# Side-chain changes in a nanobody directed at the ribonuclease VapC

The site on the bacterial ribonuclease VapC poses a problem of mixed chemistry. Its helices and loops place aliphatic side chains beside amides, arginines and carboxylates, so a binder must cover nonpolar surface while finding partners for the polar groups it buries. All structures and outcomes here are computed rather than measured, each effect on binding being a prediction of how favorable the modelled interface is.

Target sequence: MIVLDTNVLSEMMRSRPDPRVIGWLNRQALERLWITSVTVFESRFGIERMAAGRRKSEIDAQYHGVVAEDLRGRVLDLDERAAELAASIGARLQSAGRPIQVNDLLIAGMVSARDATLATRNVRHFDDTGIRTVDPWEG

Starting nanobody: QVQLQESGGGLVQAGGSLRLSCAASGNITRNLYMGWYRQAPGKEREFVAAIRLSSSTYYADSVKGRFTISRDNAKNTVYLQMNSLKPEDTAVYYCASIRSDYWGQGTQVTVSS

In silico complex, binder last:
Amino acid sequence: MIVLDTNVLSEMMRSRPDPRVIGWLNRQALERLWITSVTVFESRFGIERMAAGRRKSEIDAQYHGVVAEDLRGRVLDLDERAAELAASIGARLQSAGRPIQVNDLLIAGMVSARDATLATRNVRHFDDTGIRTVDPWEG
Amino acid sequence: QVQLQESGGGLVQAGGSLRLSCAASGNITRNLYMGWYRQAPGKEREFVAAIRLSSSTYYADSVKGRFTISRDNAKNTVYLQMNSLKPEDTAVYYCASIRSDYWGQGTQVTVSS
Repeated sequence: MIVLDTNVLSEMMRSRPDPRVIGWLNRQALERLWITSVTVFESRFGIERMAAGRRKSEIDAQYHGVVAEDLRGRVLDLDERAAELAASIGARLQSAGRPIQVNDLLIAGMVSARDATLATRNVRHFDDTGIRTVDPWEG
Repeated sequence: QVQLQESGGGLVQAGGSLRLSCAASGNITRNLYMGWYRQAPGKEREFVAAIRLSSSTYYADSVKGRFTISRDNAKNTVYLQMNSLKPEDTAVYYCASIRSDYWGQGTQVTVSS
């Protein structure tokens, strides 16, 4: 299982995606590609804040195409186990003086609960979480 | 392994049209992207067009508005409709998954002035 964070999803929706990211995505078994409900929130919130118009409608259509058609609705939920693991990770990092943003913490919990790998541009945000990460821009 | 075979190339006058086809031996819906590249004599291979599984399309600036990529998943086939052809479109055209490891043998397109 490979979980795509918001920056990877955003890259898929661009008119000219980075060829390194596209190449990396195409090397993965498509049925193993997921996003989290946190990524759904971040992406939908970004779209909902846009002014009404053609640009908003185009980005909304891209989002729907990626999530419903490309990923076939593969979204991880924040369940009890994921929430417990996020809390454990968060408490450990806070005690070590290295707190992380709550959205990244929830993502780390969901990824950890599934023993998955997170695909992200921001690998350093997750350095101390104990989850596996990969940067699709670096391969 | 997926095998790709291009067809539909040929000689055409400037302003003409051609439709290229790419037949795949494997299920093309297992790939997130399929695409077309081209190589003119003495030049590096360049990106032409790509199509995502959800049918979103991407084009090189040099072909935008003139070329249309499409796919037929039931036939395992990717198409490139080339309109308003110019002499600078002369090249061998390759169908590919976006990974550079899997290319067809190519089809020659020649556009005369």

Residues are numbered sequentially along each chain, without an antibody numbering scheme. Initially, the binder's CDR1 lies against target I22, L25, N26 and L30. CDR2 reaches M12, P17, Q62, E69 and D70, CDR3 meets R27, and framework D61 forms a salt bridge with target R16. Each trial modifies the reference, the best design up to that point.

## Trial 1: T to A at position 57

This CDR2 change ranks better and becomes the reference. Neither threonine nor alanine touches the target consistently, so contacts do not explain the gain.

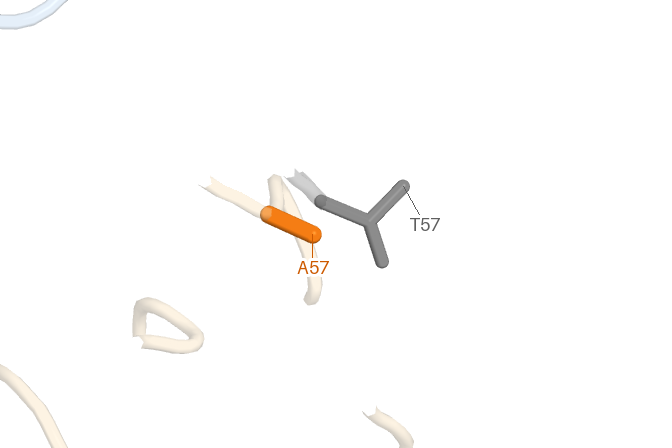
T to A at position 57, with no target residue near enough to draw; close-ups show old side chains in gray, new ones in orange and target residues in blue. Only one of the repeated predictions is pictured each time, with dashes for its possible hydrogen bonds; the text goes by what most predictions agree on, which may be fewer bonds.

## Trial 2: I to L at position 98 and R to G at position 99

The CDR3 pair ranks better, and both changes are kept. Binder I98 rested against target N26, whereas L98 lies against I22 and hydrogen-bonds to N26 through its backbone. Binder R99 only grazed N26 in the reference, while G99 makes a backbone hydrogen bond to target R27. Binder L32 loses contact with L25. A leucine beside a flexible glycine may let the main chain settle against this helix, though neither change is isolated.

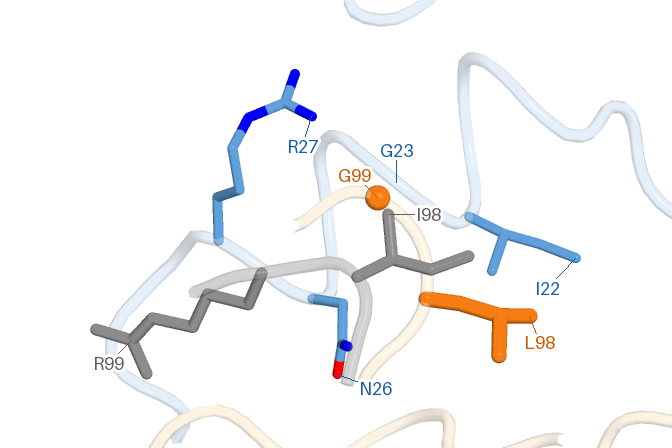
I to L at position 98 and R to G at position 99 near target I22, G23, N26 and R27, with the old binder laid onto the new pose.

## Trial 3: L to I at position 53

The CDR2 variant ranks about the same, and the reference stands. Leucine brushes target L30 and D70, and isoleucine adds only a faint contact with E69. So loose a fit probably cannot distinguish the isomers.

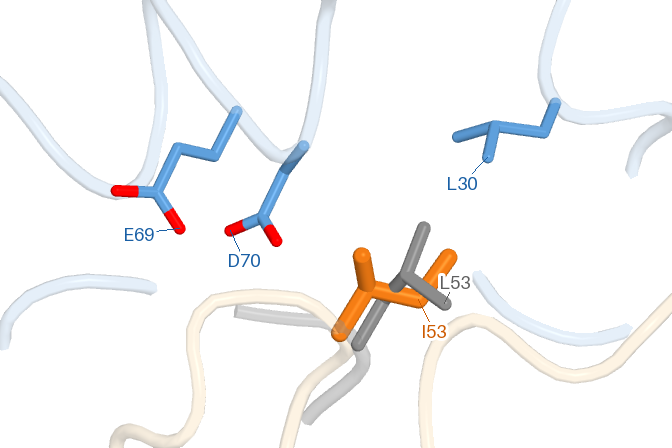
L to I at position 53 beside target L30, E69 and D70.

## Trial 4: R to S at position 30, Y to F at position 33 and Y to F at position 58

Together these rank worse and are dropped. In CDR1, binder R30 lay against target R27, but serine merely skims L30. Binder F33 retains the tyrosine's contacts with I22, L25 and N26, and F58 in CDR2 adds S15 and I22 to its contact with P17. Losing the long arginine is a plausible cost, although the missing hydroxyls could also matter.

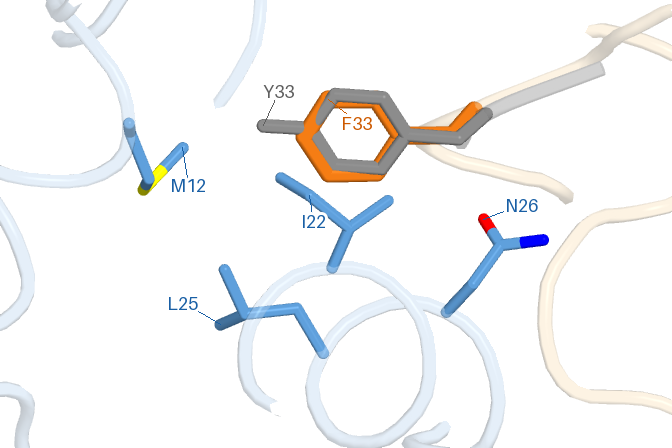
Y to F at position 33 among target M12, I22, L25 and N26.

## Trial 5: G to V at position 99

Valine ranks worse, so glycine stays. The backbone hydrogen bond to target R27 gives way to a slight touch on N26, and binder L98 loses its own backbone bond to N26. Binder L32 regains L25, evidently without compensating. A branched residue may restrict the shape CDR3 needs for its main-chain bonds.

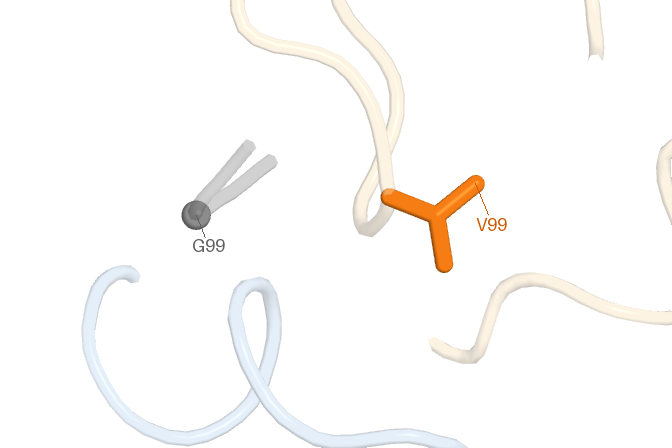
G to V at position 99, with the old binder laid onto the new pose and no target residue near enough to draw.

## Trial 6: L to I at position 53, S to G at position 55 and S to G at position 56

This CDR2 set ranks better and is carried forward whole. Binder I53 again skims target L30, E69 and D70. Position 55 has no stable contact before or after, and G56 trades the serine's hydrogen bond to target Q62 for a marginal touch. Since I53 alone was neutral, the glycines are implicated, alone or together with it. Contacts do not explain the gain, but glycine may ease the loop's turn.

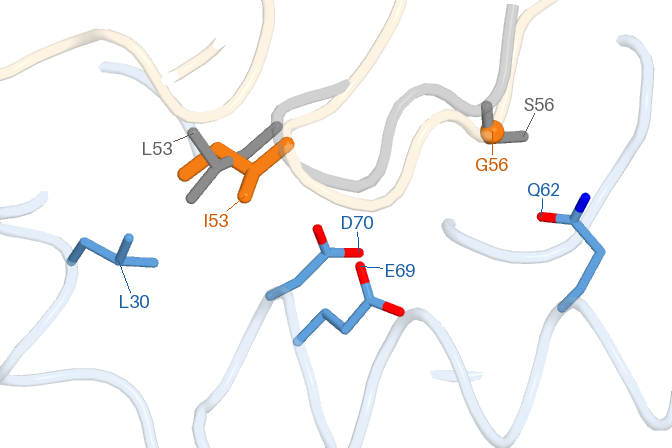
L to I at position 53 and S to G at position 56 near target L30, Q62, E69 and D70.

## Trial 7: R to Y at position 52

Tyrosine ranks far worse and is rejected, with no reliable binding mode predicted. In the reference, CDR2 residue R52 hydrogen-bonds to target Q62 and the M12 backbone, and lies against D70 in a salt bridge. A neutral, rigid ring is unlikely to replace a guanidinium group that donates hydrogen bonds in several directions.

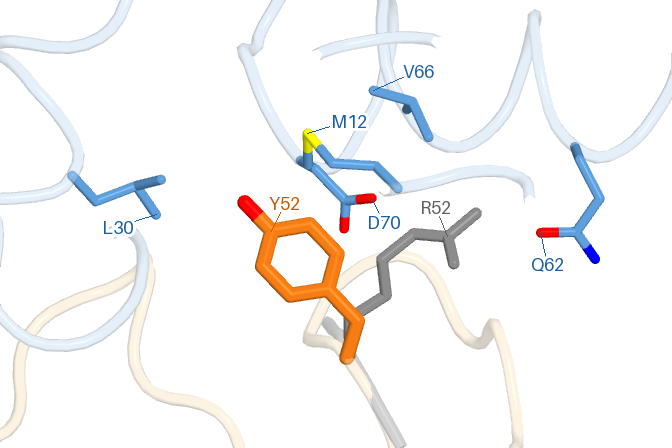
R to Y at position 52, laid onto the earlier pose, near target M12, L30, Q62, V66 and D70.

## Trial 8: R to Q at position 30, Y to Q at position 33 and R to T at position 52

The combination ranks far worse, cannot be placed with confidence and is discarded. Binder R30 had contacted target R27 and hydrogen-bonded to its backbone, while Y33 had covered I22, L25 and N26. Threonine is also too short and uncharged to reproduce the R52 network. Any of these losses could contribute.

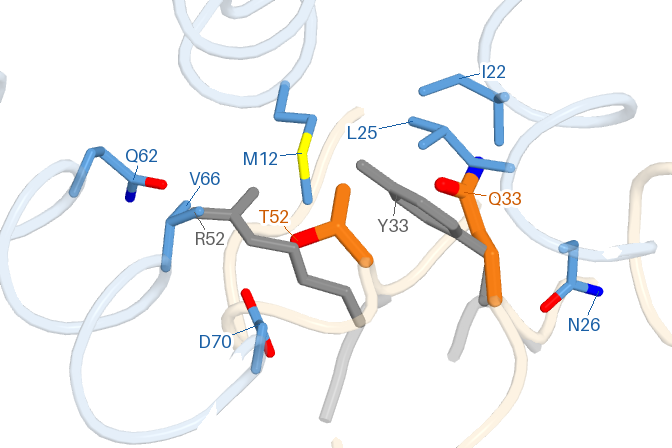
Y to Q at position 33 and R to T at position 52, laid onto the earlier pose, near target M12, I22, L25, N26, Q62, V66 and D70.

## Trial 9: L to I at position 32 and G to I at position 99

These isoleucines rank far worse and are not kept. Binder I32 retains target L30 and the backbone bond to N26 but exchanges D70 for L25. Binder I99 keeps the backbone bond to R27 and rests against N26 and R27.

Elsewhere, binder N31 gains contact with N26 and I53 with L30, while Y33 stops leaning on N26. The hydrogen bond to the target M12 backbone passes from R52 to Y33, and R30 loses its bond to R27. The added packing apparently does not repay the disturbed polar contacts.

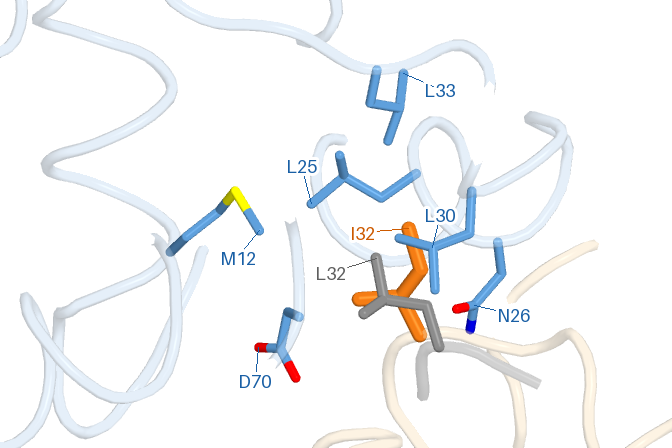
L to I at position 32 among target M12, L25, N26, L30, L33 and D70.

## Trial 10: R to L at position 30, R to Q at position 52 and G to Y at position 99

The design ranks far worse and is set aside. Its pose shifts, with binder L30 making no lasting contact and Y99 leaving target R27 for P19 and I22. Binder Q52 still bonds to the M12 backbone but loses Q62 and D70, consistent with a shorter, neutral donor. Binder L32, Y33 and S54 also lose target L30, L25 and E69, respectively.

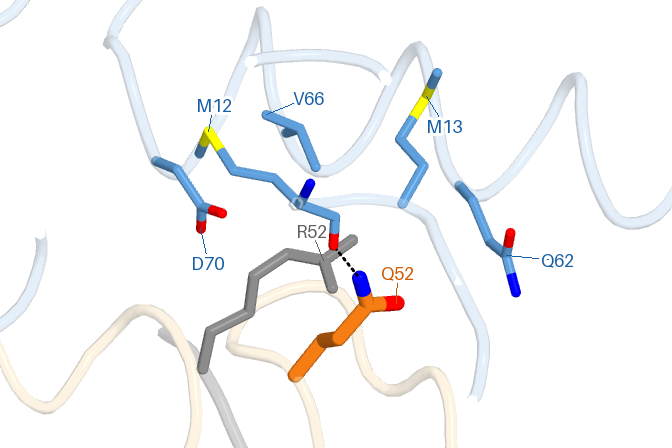
R to Q at position 52 near target M12, M13, Q62, V66 and D70.

## Trial 11: R to K at position 52, I to V at position 53 and L to Y at position 98

This variant ranks far worse, leaving the reference in place, and yields no dependable pose. Lysine preserves charge but lacks the forked head with which R52 spans target M12, Q62 and D70. Valine shortens a peripheral residue, and tyrosine puts a bulky ring where L98 met target I22, so lysine cannot be blamed alone.

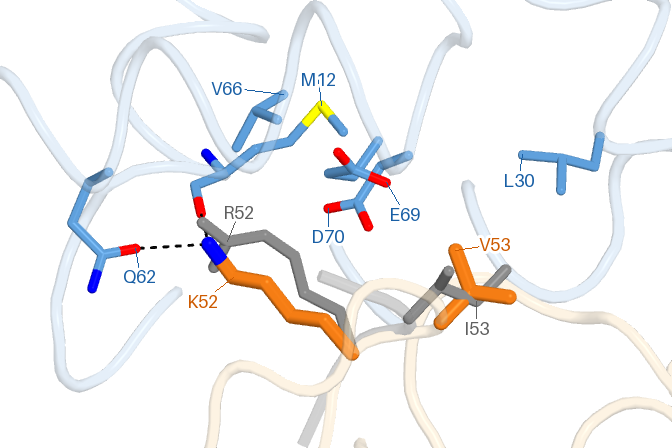
R to K at position 52 and I to V at position 53 near target M12, L30, Q62, V66, E69 and D70.

## Trial 12: N to Y at position 31, Y to N at position 58 and L to H at position 98

The set ranks far worse and is dropped. Binder position 31 shifts its slight contact from target N26 to L30, and N58 still meets P17. Binder H98 keeps the backbone bond to N26 but rests on that residue instead of I22.

Binder R30 and G99 lose their hydrogen bonds to R27, as does S97 to N26. Binder T29 gains a backbone bond to target R72, but framework K64 approaches the like-charged target R16. A looser hold on the helix and charge repulsion may both contribute.

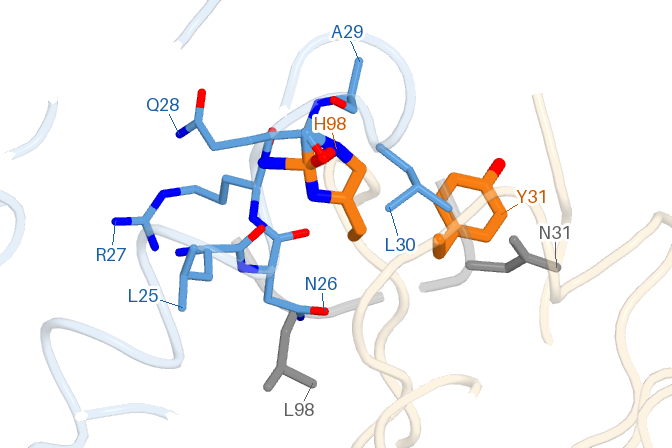
L to H at position 98 and N to Y at position 31 near target L25 through L30, with the old binder laid onto the new pose.

## Trial 13: T to S at position 29 and R to F at position 52

The pair ranks far worse, with no credible placement, and is rejected. Binder T29 only brushed target Q28 and A29. The likelier cause is phenylalanine, which offers neither charge nor hydrogen-bond donors to the partners of R52.

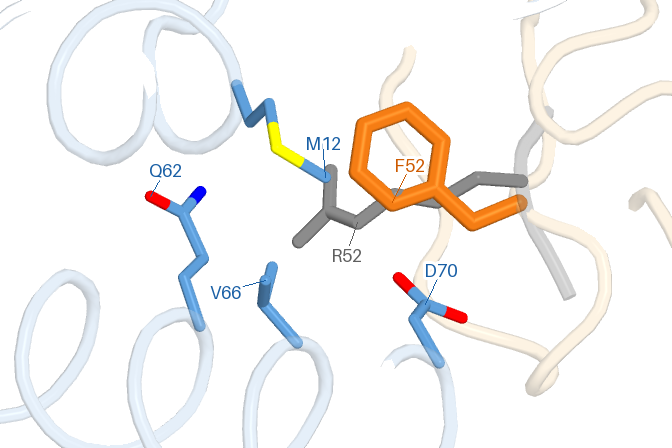
R to F at position 52 near target M12, Q62, V66 and D70.

## Trial 14: L to V at position 32 and R to N at position 52

Shortening both side chains ranks far worse, and neither change is kept. The modelled arrangement is too uncertain to read. Valine may fall short of target L30 and D70, which binder L32 reached, and asparagine cannot form the salt bridge.

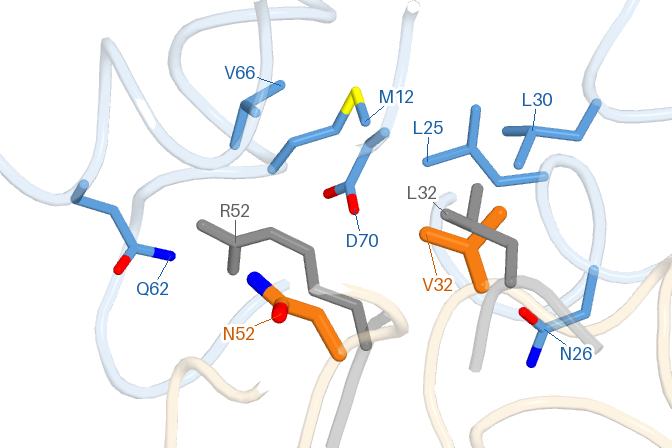
L to V at position 32 and R to N at position 52 near target M12, L25, N26, L30, Q62, V66 and D70.

## Trial 15: R to N at position 52

Asparagine alone ranks far worse and is discarded, again without a trustworthy pose. Losing the arginine's links to target M12, Q62 and D70 could therefore account for the preceding result, leaving the effect of binder V32 unknown.

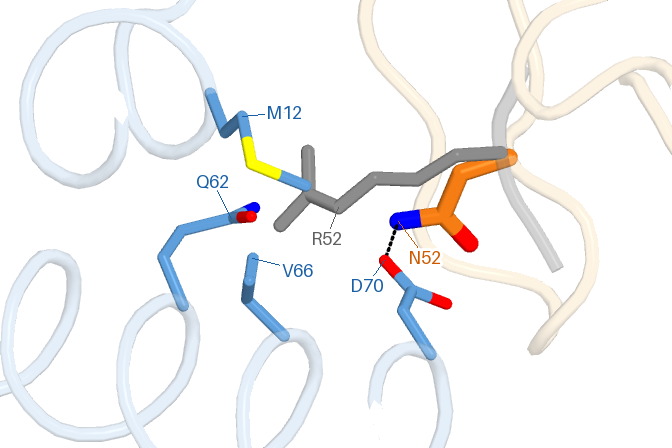
R to N at position 52 near target M12, Q62, V66 and D70.

## Trial 16: R to Q at position 52, Y to L at position 58 and G to F at position 99

This combination ranks far worse, finds no convincing orientation and is not adopted. It removes the charge facing target D70 and the ring against P17, and adds bulk where binder G99 bonded to R27. The effects cannot be separated.

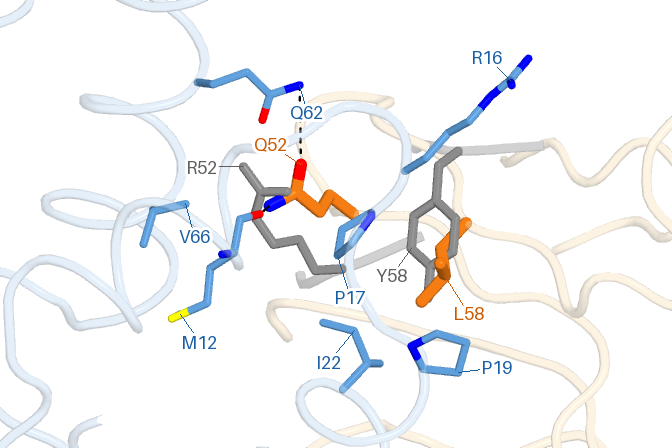
R to Q at position 52 and Y to L at position 58 near target M12, R16, P17, P19, I22, Q62 and V66.

## Trial 17: Y to N at position 33 and S to F at position 54

Although R52 is intact, the design ranks far worse, has no reliable pose and is rejected. Asparagine offers little cover for target I22 and L25. Binder S54 had sat against G65 and E69, bonding to D70 through both backbone and hydroxyl. Phenylalanine lacks that hydroxyl and may crowd the helix.

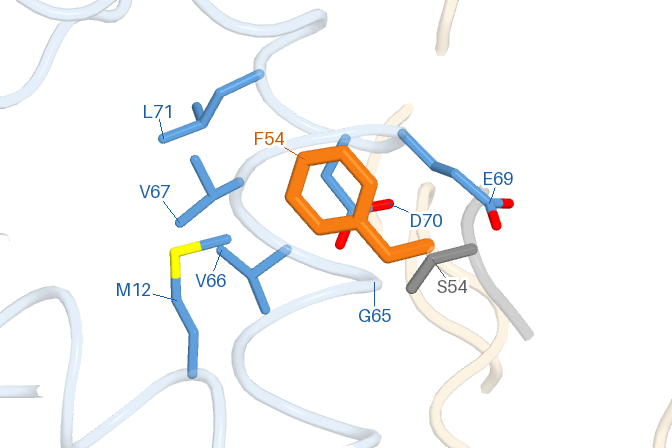
S to F at position 54, laid onto the earlier pose, near target M12, G65, V66, V67, E69, D70 and L71.

## Trial 18: R to H at position 52

Histidine ranks far worse, with its placement unresolved, and the reference stands. Shorter than arginine and mostly neutral, it probably cannot link target M12, Q62 and D70.

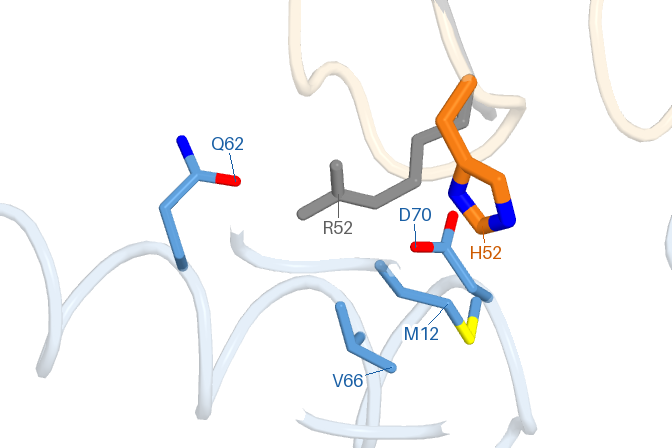
R to H at position 52 near target M12, Q62, V66 and D70.

## The resulting design and what the site favors

The best design is that of trial 6, carrying I53, G55, G56, A57, L98 and G99. It ranks far better than the start, and its predicted interface is moderately confident.

Final sequence: QVQLQESGGGLVQAGGSLRLSCAASGNITRNLYMGWYRQAPGKEREFVAAIRISGGAYYADSVKGRFTISRDNAKNTVYLQMNSLKPEDTAVYYCASLGSDYWGQGTQVTVSS

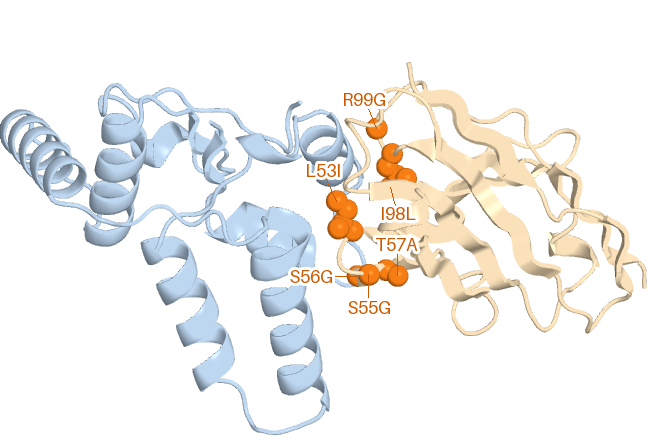
The final complex, with the target in pale blue, the binder in pale orange and side chains that differ from the start as orange spheres.

The predictions most clearly favor arginine at binder position 52, linking target D70, Q62 and the M12 backbone. Every design lacking it ranks far worse, including those with Y, N or H as the only change. They also favor glycine at position 99, probably because it helps the CDR3 backbone bond to target N26 and R27, supported by S97 and by L98 against I22.

Evidence elsewhere comes from combined changes or modelled contacts. It favors a small hydroxyl at 54 for target D70, leucine at 32 against L30, an aromatic ring at 33 over I22 and L25, and arginine at 30 along R27. Binder Y58 covers P17, and D61 pairs with R16. Position 53 accepts leucine or isoleucine, and small residues suit 55 to 57. The predictions argue against replacing R52, enlarging position 99, or gaining packing at the expense of these hydrogen bonds.